# Reading the Interface Between a Minibinder and a Transferase

A tryptophan on a loop was the landmark of this site. Around it the target, a transferase, offered more aromatic rings, several arginines and the edge of a strand.

Here is the target sequence: MARLARRVQVENDFGEIMHYDRHTGGGFVSPHARVPESVPVGWGTYVEKGAVVGHGCRLGDGTWIDRDVVLGRDVRVGDNVRIAPEARVGDRARVGSGARVGRRVLVEAGAVVPPDEIVPDDATVRRRGGLRSGYDVAA

And here is the starting binder, 91 residues long: SKHTYVFKPVDEKFVQEALKLVNSGKEKDKKEAIEILEEIRAEQTEKNEGVDKALEILKSGKDDEALDVIIGLLKYYMSGEKLKITFEYDD

Predicted starting complex, target first:
Amino acid sequence: MARLARRVQVENDFGEIMHYDRHTGGGFVSPHARVPESVPVGWGTYVEKGAVVGHGCRLGDGTWIDRDVVLGRDVRVGDNVRIAPEARVGDRARVGSGARVGRRVLVEAGAVVPPDEIVPDDATVRRRGGLRSGYDVAA
Amino acid sequence: SKHTYVFKPVDEKFVQEALKLVNSGKEKDKKEAIEILEEIRAEQTEKNEGVDKALEILKSGKDDEALDVIIGLLKYYMSGEKLKITFEYDD
Repeated sequence: MARLARRVQVENDFGEIMHYDRHTGGGFVSPHARVPESVPVGWGTYVEKGAVVGHGCRLGDGTWIDRDVVLGRDVRVGDNVRIAPEARVGDRARVGSGARVGRRVLVEAGAVVPPDEIVPDDATVRRRGGLRSGYDVAA
Repeated sequence: SKHTYVFKPVDEKFVQEALKLVNSGKEKDKKEAIEILEEIRAEQTEKNEGVDKALEILKSGKDDEALDVIIGLLKYYMSGEKLKITFEYDD
């Protein structure tokens, strides 16, 4: 623990600088995100500015929660997941490892995004009785 | 012009595997992580300083520092852009 970084600064080729603090679970969280200390954020996971994560969530390893994403309570996000900006994931939803959730997607409460699923921008992932996902693109 | 790195599931998956292997703390897994990173380096068309640095640190036995560099590499592959990453430690 003492030999691991507590904070990281990331600068892109355009000179934009992002700052992150190490969080419970080993991951990095922007100081401008809202993630309860009790929510574990896995190794290699980044939570970007403006993101809001509800209590009871778990975020796996190597996952990317982009800016302004909102996760409700008790959400389970697997490993190697990308959730694009402004997506909203309802309470108790599950996002399977390897999934790619597009910009402004709505994942309804209790819905399941299967592993490795690619959810297009603006879609809605609806809860069905069971483990199947379905979605619409908002007009 | 921009350098666009195409995220291929195979390439990102290899970095994810290297992360898990180094994080395990086992010498056998560290050796496998080195092999994965060397394969990534061999397949790149441009030199990636992060990959070179991770290999250097792992081979020197500083596994915790290598873990952080691999975590930064993952951010690089997620974003698709070249990144400069500065790690800050509390003593």

The binder laid its first and fourth helices against the target and paired its second strand with that edge. Every structure and outcome you will meet here came from computation rather than measurement. Each design was made from the running best and compared with it.

## Around the target's tryptophans

With asparagine 23 to lysine and isoleucine 57 to leucine, the binder's predicted hold on the target tightened greatly. In the first helix, Asn23 had rested against the target's Trp43. Lysine kept that contact and added a salt bridge to the target's Asp61, as a long chain with a charged tip can. Position 57, in the third helix, had no lasting target contact either way. The bridge was the tempting explanation, but neither change was tested alone. Both were carried forward.

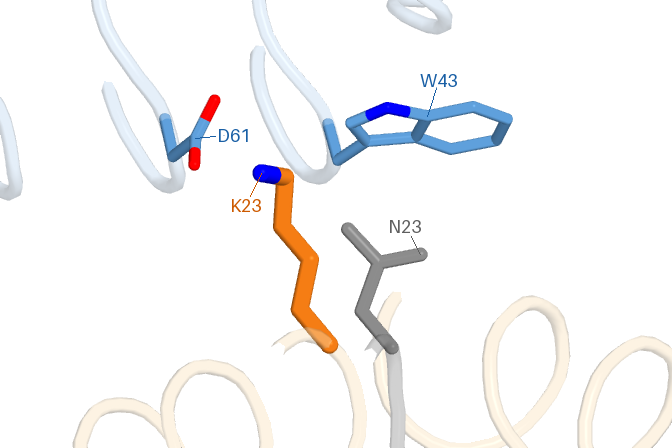
Asparagine 23 to lysine, with the old side chain in gray, the new one in orange, and the target's Trp43 and Asp61 in blue. Dashes in these pictures mark polar contacts in a single prediction; the discussion ignores those that don't recur across predictions.

The change of tyrosine 76 to glutamate seemed to hurt predicted binding. This fourth-helix tyrosine had leaned on the target's Trp64, whereas glutamate found no steady partner, though the binder's Glu81 gained a hydrogen bond to the target's Asn12. A ring had gone and a charge had arrived, and the charge may have been unwelcome on an already acidic binder. The running best stood.

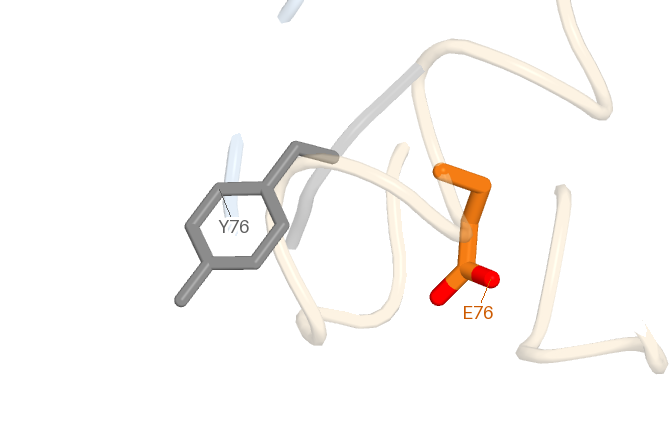
Tyrosine 76 to glutamate, with the old binder laid onto the new pose and no target residue near enough to draw.

Next came glutamate 12 to tryptophan, a large predicted regression from the running best. From the first helix, Glu12 had formed salt bridges with the target's Arg82 and Arg100. Tryptophan lay against both, and against the target's Trp64, but added surface apparently could not replace a complementary charge. The binder's Gln16 also lost its hydrogen bond to the target's Asn80. Glutamate stayed.

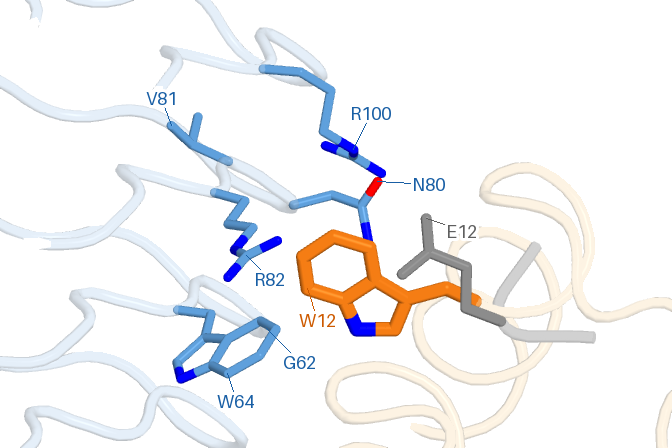
Glutamate 12 to tryptophan, among target residues including Trp64, Asn80, Arg82 and Arg100.

## The binder's tail and first helix

With aspartate 91 to alanine, the modelled hold loosened sharply. Asp91, at the very end of the binder, had paired with the target's Arg3, and alanine made no stable contact. The binder's Asp64 and Glu65 also lost packing against the start of the target chain, although Asp64 picked up the target's Met1. Perhaps the terminal salt bridge steadied that whole segment. The change was dropped.

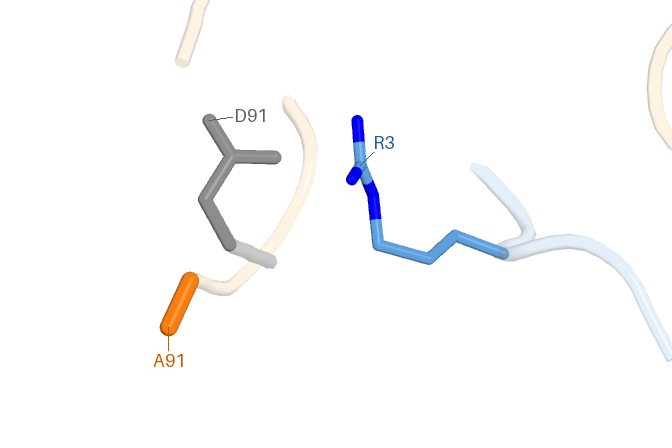
Aspartate 91 to alanine, beside the target's Arg3.

Changing leucine 19 to serine seemed to hurt badly in the prediction. In the running best, this first-helix leucine only grazed the target's Trp43, Gly44 and Gly62, and serine engaged nothing. So small a loss of contact did not explain so large a drop. Leucine may have sheltered the patch from water or supported its own helix, and it was retained.

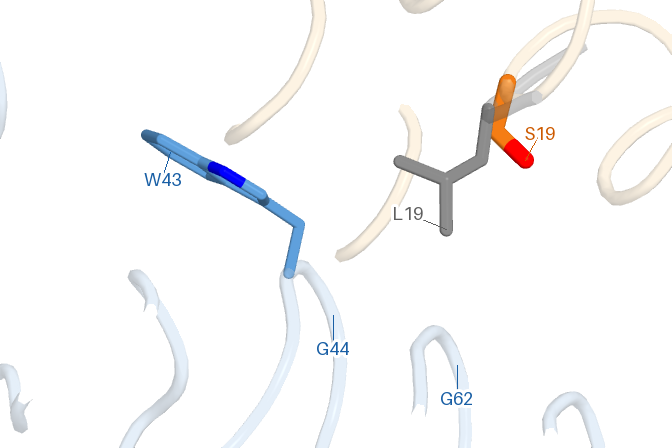
Leucine 19 to serine, near the target's Trp43, Gly44 and Gly62.

Leucine 19 to isoleucine, together with tyrosine 89 to isoleucine, gave a predicted regression from the running best. Ile19 lost the light contacts that leucine had made. On the second strand, Tyr89 had covered the target's Arg3, Leu4 and Ala5, and the shorter isoleucine missed Leu4. The binder's Glu65 also let go of that arginine. Either change could have been responsible, and neither was kept.

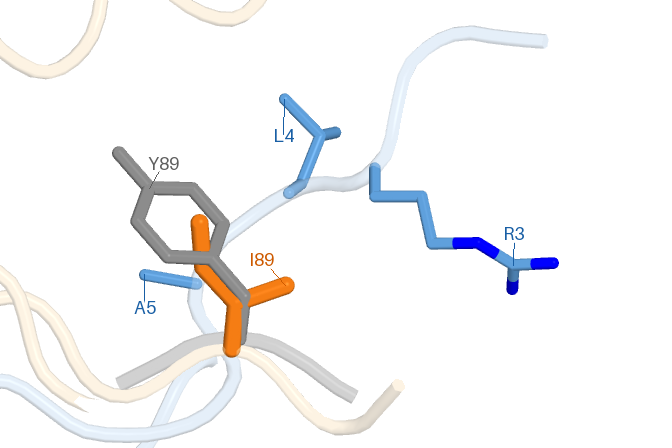
Tyrosine 89 to isoleucine, with the target's Arg3, Leu4 and Ala5.

## From the fourth helix into the paired strand

With tyrosine 76 to serine, the predicted hold tightened. Like glutamate before it, serine gave up the target's Trp64, so that ring contact was evidently dispensable. Meanwhile the binder's Leu74 settled against the target's Gly44, and the binder's Glu81 gained packing and a hydrogen bond with the target's Asn12. A small, neutral side chain may have let the helix seat better without adding charge. This design became the running best.

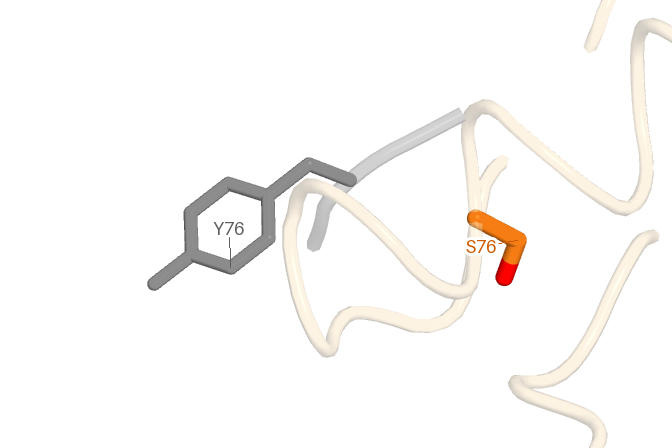
Tyrosine 76 to serine, with the earlier binder superimposed on the new pose and no target residue close enough to show.

The pairing of glutamate 12 to lysine with isoleucine 85 to tyrosine seemed to do great harm to computed binding. Lys12 lost both salt bridges and brought a positive charge toward the target's Arg82 and Arg100. On the second strand, Ile85 had touched the target's Val10; tyrosine added the target's Val8 and a hydrogen bond to its Tyr46. The binder's Gln16, however, lost its hydrogen bonds to the target. Repulsion and crowding were both plausible, and this design could not separate them. It was set aside.

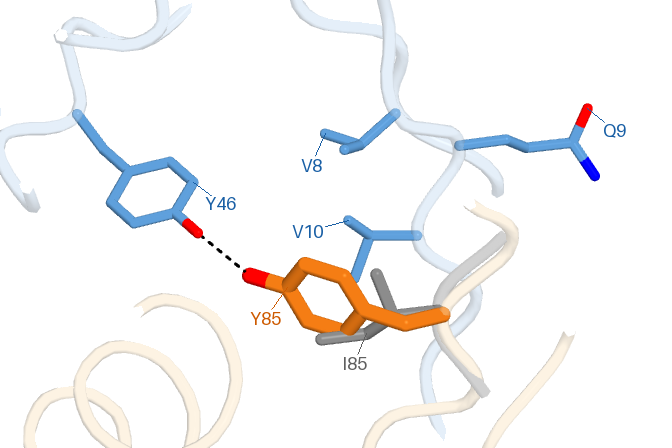
Isoleucine 85 to tyrosine, facing the target's Val8, Gln9, Val10 and Tyr46.

Glutamate 81 to glutamine brought essentially no predicted change from the running best. In the loop before the second strand, Glu81 had hydrogen-bonded to the target's Asn12, while glutamine merely brushed that residue and neighbouring Asp13. The bond seemed worth little, as is common where water competes for polar groups. Glu81 remained.

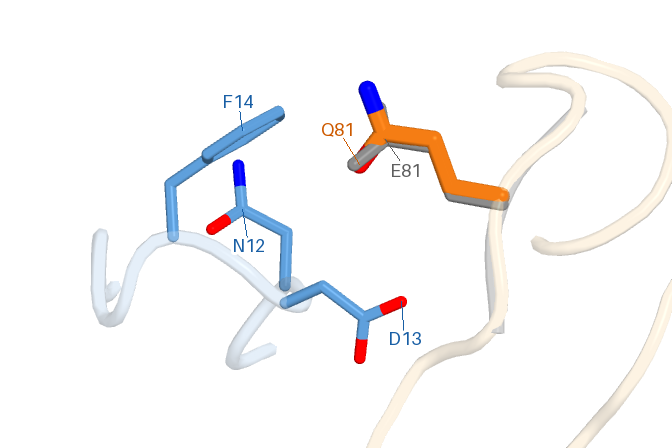
Glutamate 81 to glutamine, alongside the target's Asn12, Asp13 and Phe14.

With isoleucine 85 to tyrosine on its own, the computed hold loosened greatly. Isoleucine had sat against the target's Val10, but the new complex could not be placed reliably, leaving no trustworthy contacts to compare. A ring may simply have been too bulky beside the paired strands. Tyrosine was thus unfavourable even without Lys12, whose own cost remained unknown. The running best kept isoleucine.

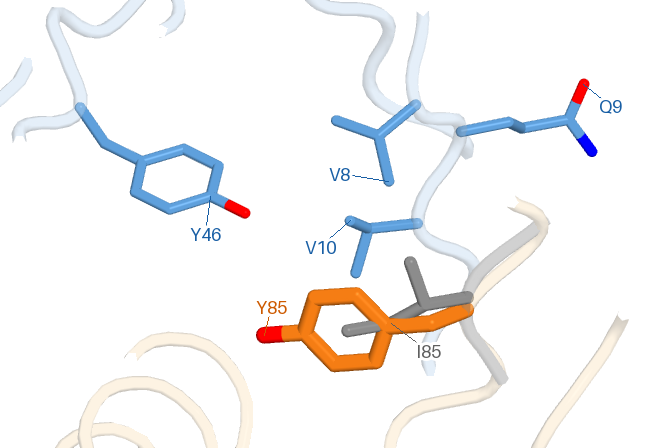
Isoleucine 85 to tyrosine as a single change, with the target's Val8, Gln9, Val10 and Tyr46.

## The target's amino terminus and tyrosine patch

The histidine 3 to glutamate change seemed to do next to nothing for predicted binding. His3, on the binder's first strand, had only skimmed the target's Arg3, and glutamate formed a salt bridge with it. That arginine already had the binder's Glu65 and Asp91 as partners, so another acid may have had little to add. The change was not adopted.

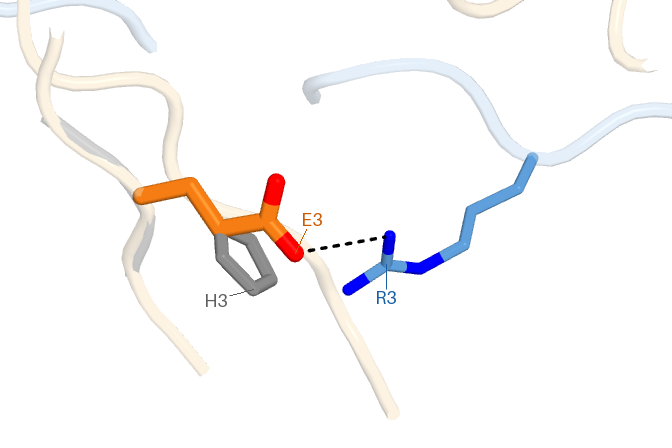
Histidine 3 to glutamate in the binder, next to the target's Arg3.

Then came glutamate 65 to serine with isoleucine 85 to tryptophan, a steep predicted regression from the running best. In the fourth helix, position 65 traded its salt bridge with the target's Arg3 for a hydrogen bond to that residue's backbone. Trp85 spread beyond the target's Val10 onto Val8 and Tyr46. Elsewhere, the binder's Gln16 and Asp68 lost hydrogen bonds to the target backbone, and its Lys23 slipped off the target's Trp43. Bulk at position 85 may again have disturbed the fit, though serine could have contributed. Both changes were discarded.

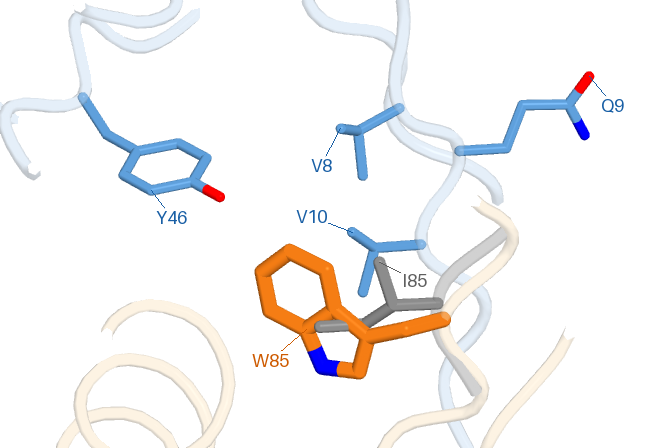
Isoleucine 85 to tryptophan, opposite the target's Val8, Gln9, Val10 and Tyr46.

With lysine 75 to phenylalanine, the modelled hold loosened. This fourth-helix lysine had laid its carbon chain along the target's Tyr20 and Tyr46, hydrogen-bonded to Tyr20 and formed a salt bridge with the target's Glu48. Phenylalanine kept both ring contacts and reached the target's Val10, but offered neither polar interaction. The charged tip seemed worth more than the extra packing, and lysine stayed.

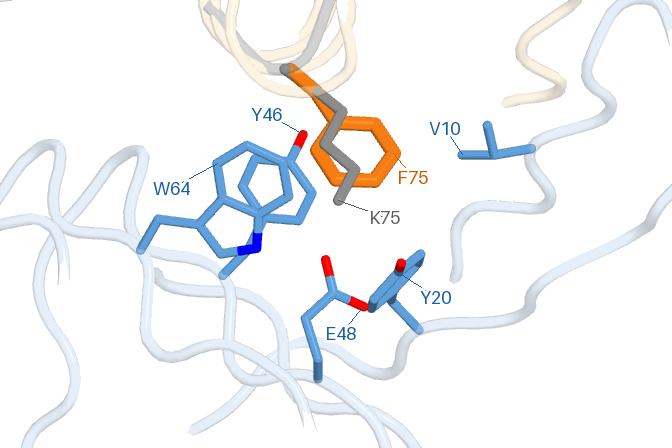
Lysine 75 to phenylalanine, amid the target's Val10, Tyr20, Tyr46, Glu48 and Trp64.

Changing glutamate 65 to glutamine seemed to make no real difference to the prediction. Glu65 had been packed and charge-paired with the target's Arg3, which glutamine scarcely reached. Compare that with the costly loss of the binder's Asp91: salt bridges to the same arginine apparently differed in value. The running best was left as it was.

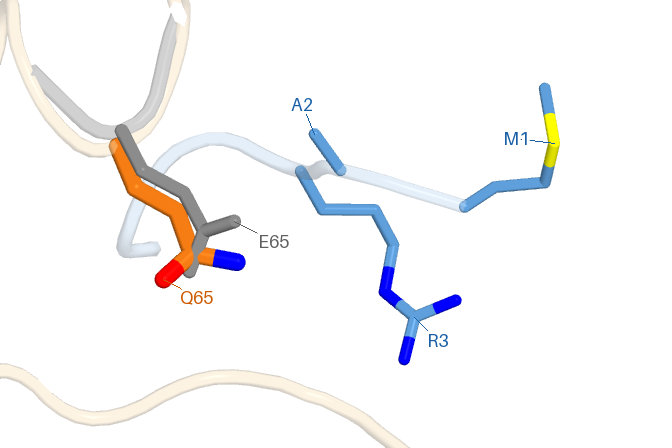
Glutamate 65 to glutamine, by the target's Met1, Ala2 and Arg3.

## The fourth helix and the flanking arginines

Tyrosine 77 to serine was a predicted improvement on the running best. Both side chains made only glancing contact with the target's Arg82, but with serine present, the backbone of the binder's Met78 hydrogen-bonded to that arginine. Removing the ring may have allowed a closer approach. The binder's Glu81 and Lys82 lost polar links to the target's Asn12 and Asp13, apparently an affordable price. Ser77 joined the running best.

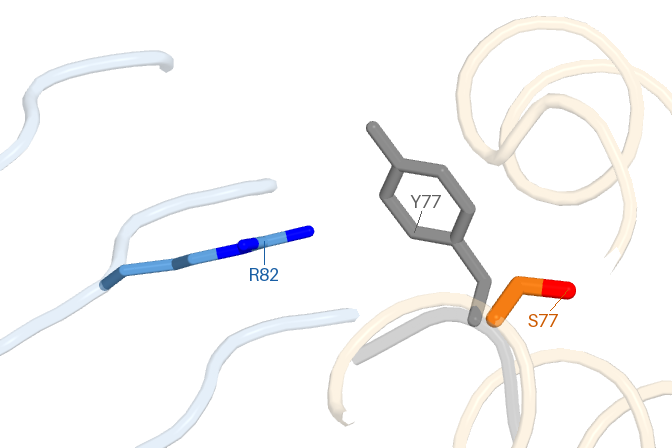
Tyrosine 77 to serine, near the target's Arg82.

With histidine 3 to glutamate, now on this new background, the predicted hold was about the same. This time no salt bridge formed, and glutamate, like histidine, hardly met the target's Arg3. Bridge or no bridge, the position seemed peripheral, and histidine remained.

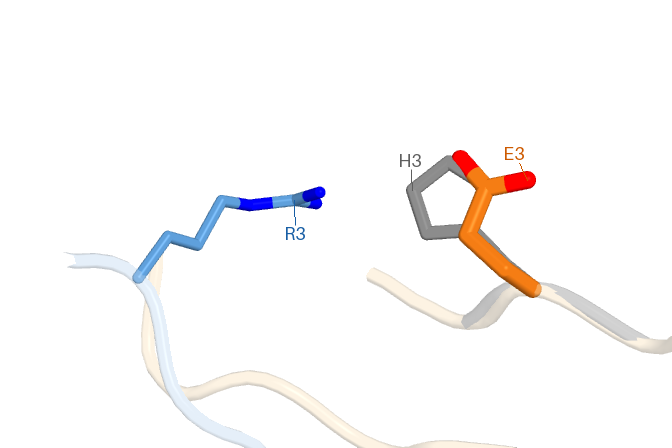
Histidine 3 to glutamate in the binder, shown with the target's Arg3.

Combining lysine 75 to isoleucine with serine 77 to glutamine seemed to hurt predicted binding severely. Ile75 still touched the target's Tyr46 but lost the polar links to its Tyr20 and Glu48. Gln77 hydrogen-bonded to the target's Arg82, while the backbone bond from the binder's Met78 disappeared and the binder's loop regained its links to the target's Asn12 and Asp13. Losing lysine fitted the phenylalanine result, but the blame could not be divided. Neither change was kept.

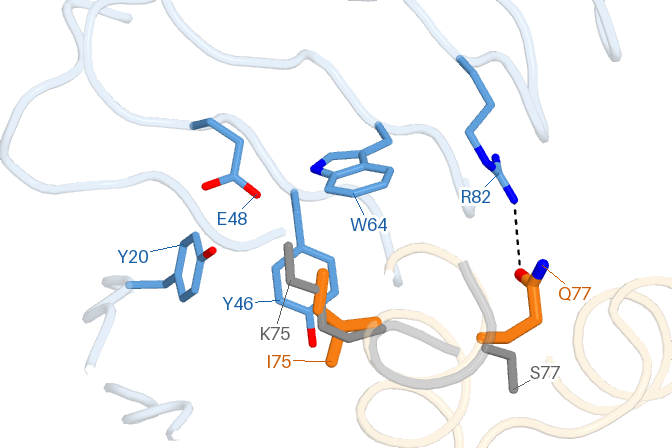
Lysine 75 to isoleucine and serine 77 to glutamine, with the target's Tyr20, Tyr46, Glu48, Trp64 and Arg82.

## The interface as a whole

The best design overall carried Lys23, Leu57, Ser76 and Ser77, and its predicted binding was far better than that of the start.

Its sequence was: SKHTYVFKPVDEKFVQEALKLVKSGKEKDKKEAIEILEEIRAEQTEKNEGVDKALELLKSGKDDEALDVIIGLLKSSMSGEKLKITFEYDD

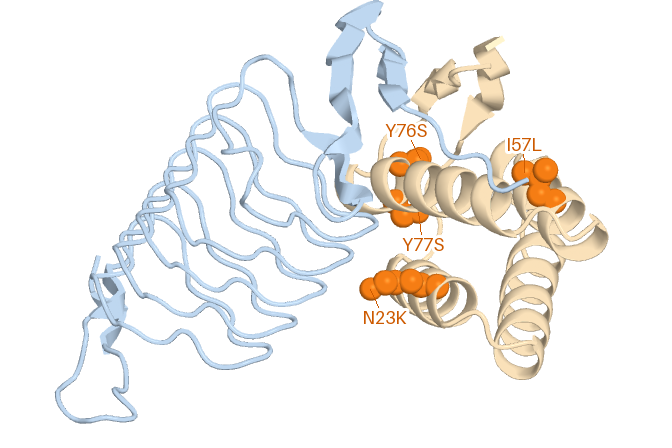
The final complex, with the target in pale blue, the binder in pale orange and the side chains that differ from the start as orange spheres.

So what did this target want? The predictions favored well-placed charges on the binder: an acid at 12 for the target's Arg82 and Arg100, an acid at 91 for its Arg3, and lysine at 75 for its Tyr20 and Glu48. Lysine at 23 suited the target's Trp43 and Asp61, though it was only tested alongside the binder's Leu57.

In the modelled complex, the binder's Leu67, Ile71, Leu74 and Met78 covered the aromatic face, its Gln16 and Asp68 supplied polar anchors, and its residues 84, 86 and 88 paired backbones with the target strand. None of these was varied. Among the binder positions that were, the predictions favored leucine at 19, isoleucine at 85, small neutral serines at 76 and 77 and, less certainly, tyrosine at 89. Positions 3, 65 and 81 tolerated the single changes tried. What the predictions advised against was a large ring at 85, an acid at 76, serine at 19, or giving up the charge at 12, 75 or 91.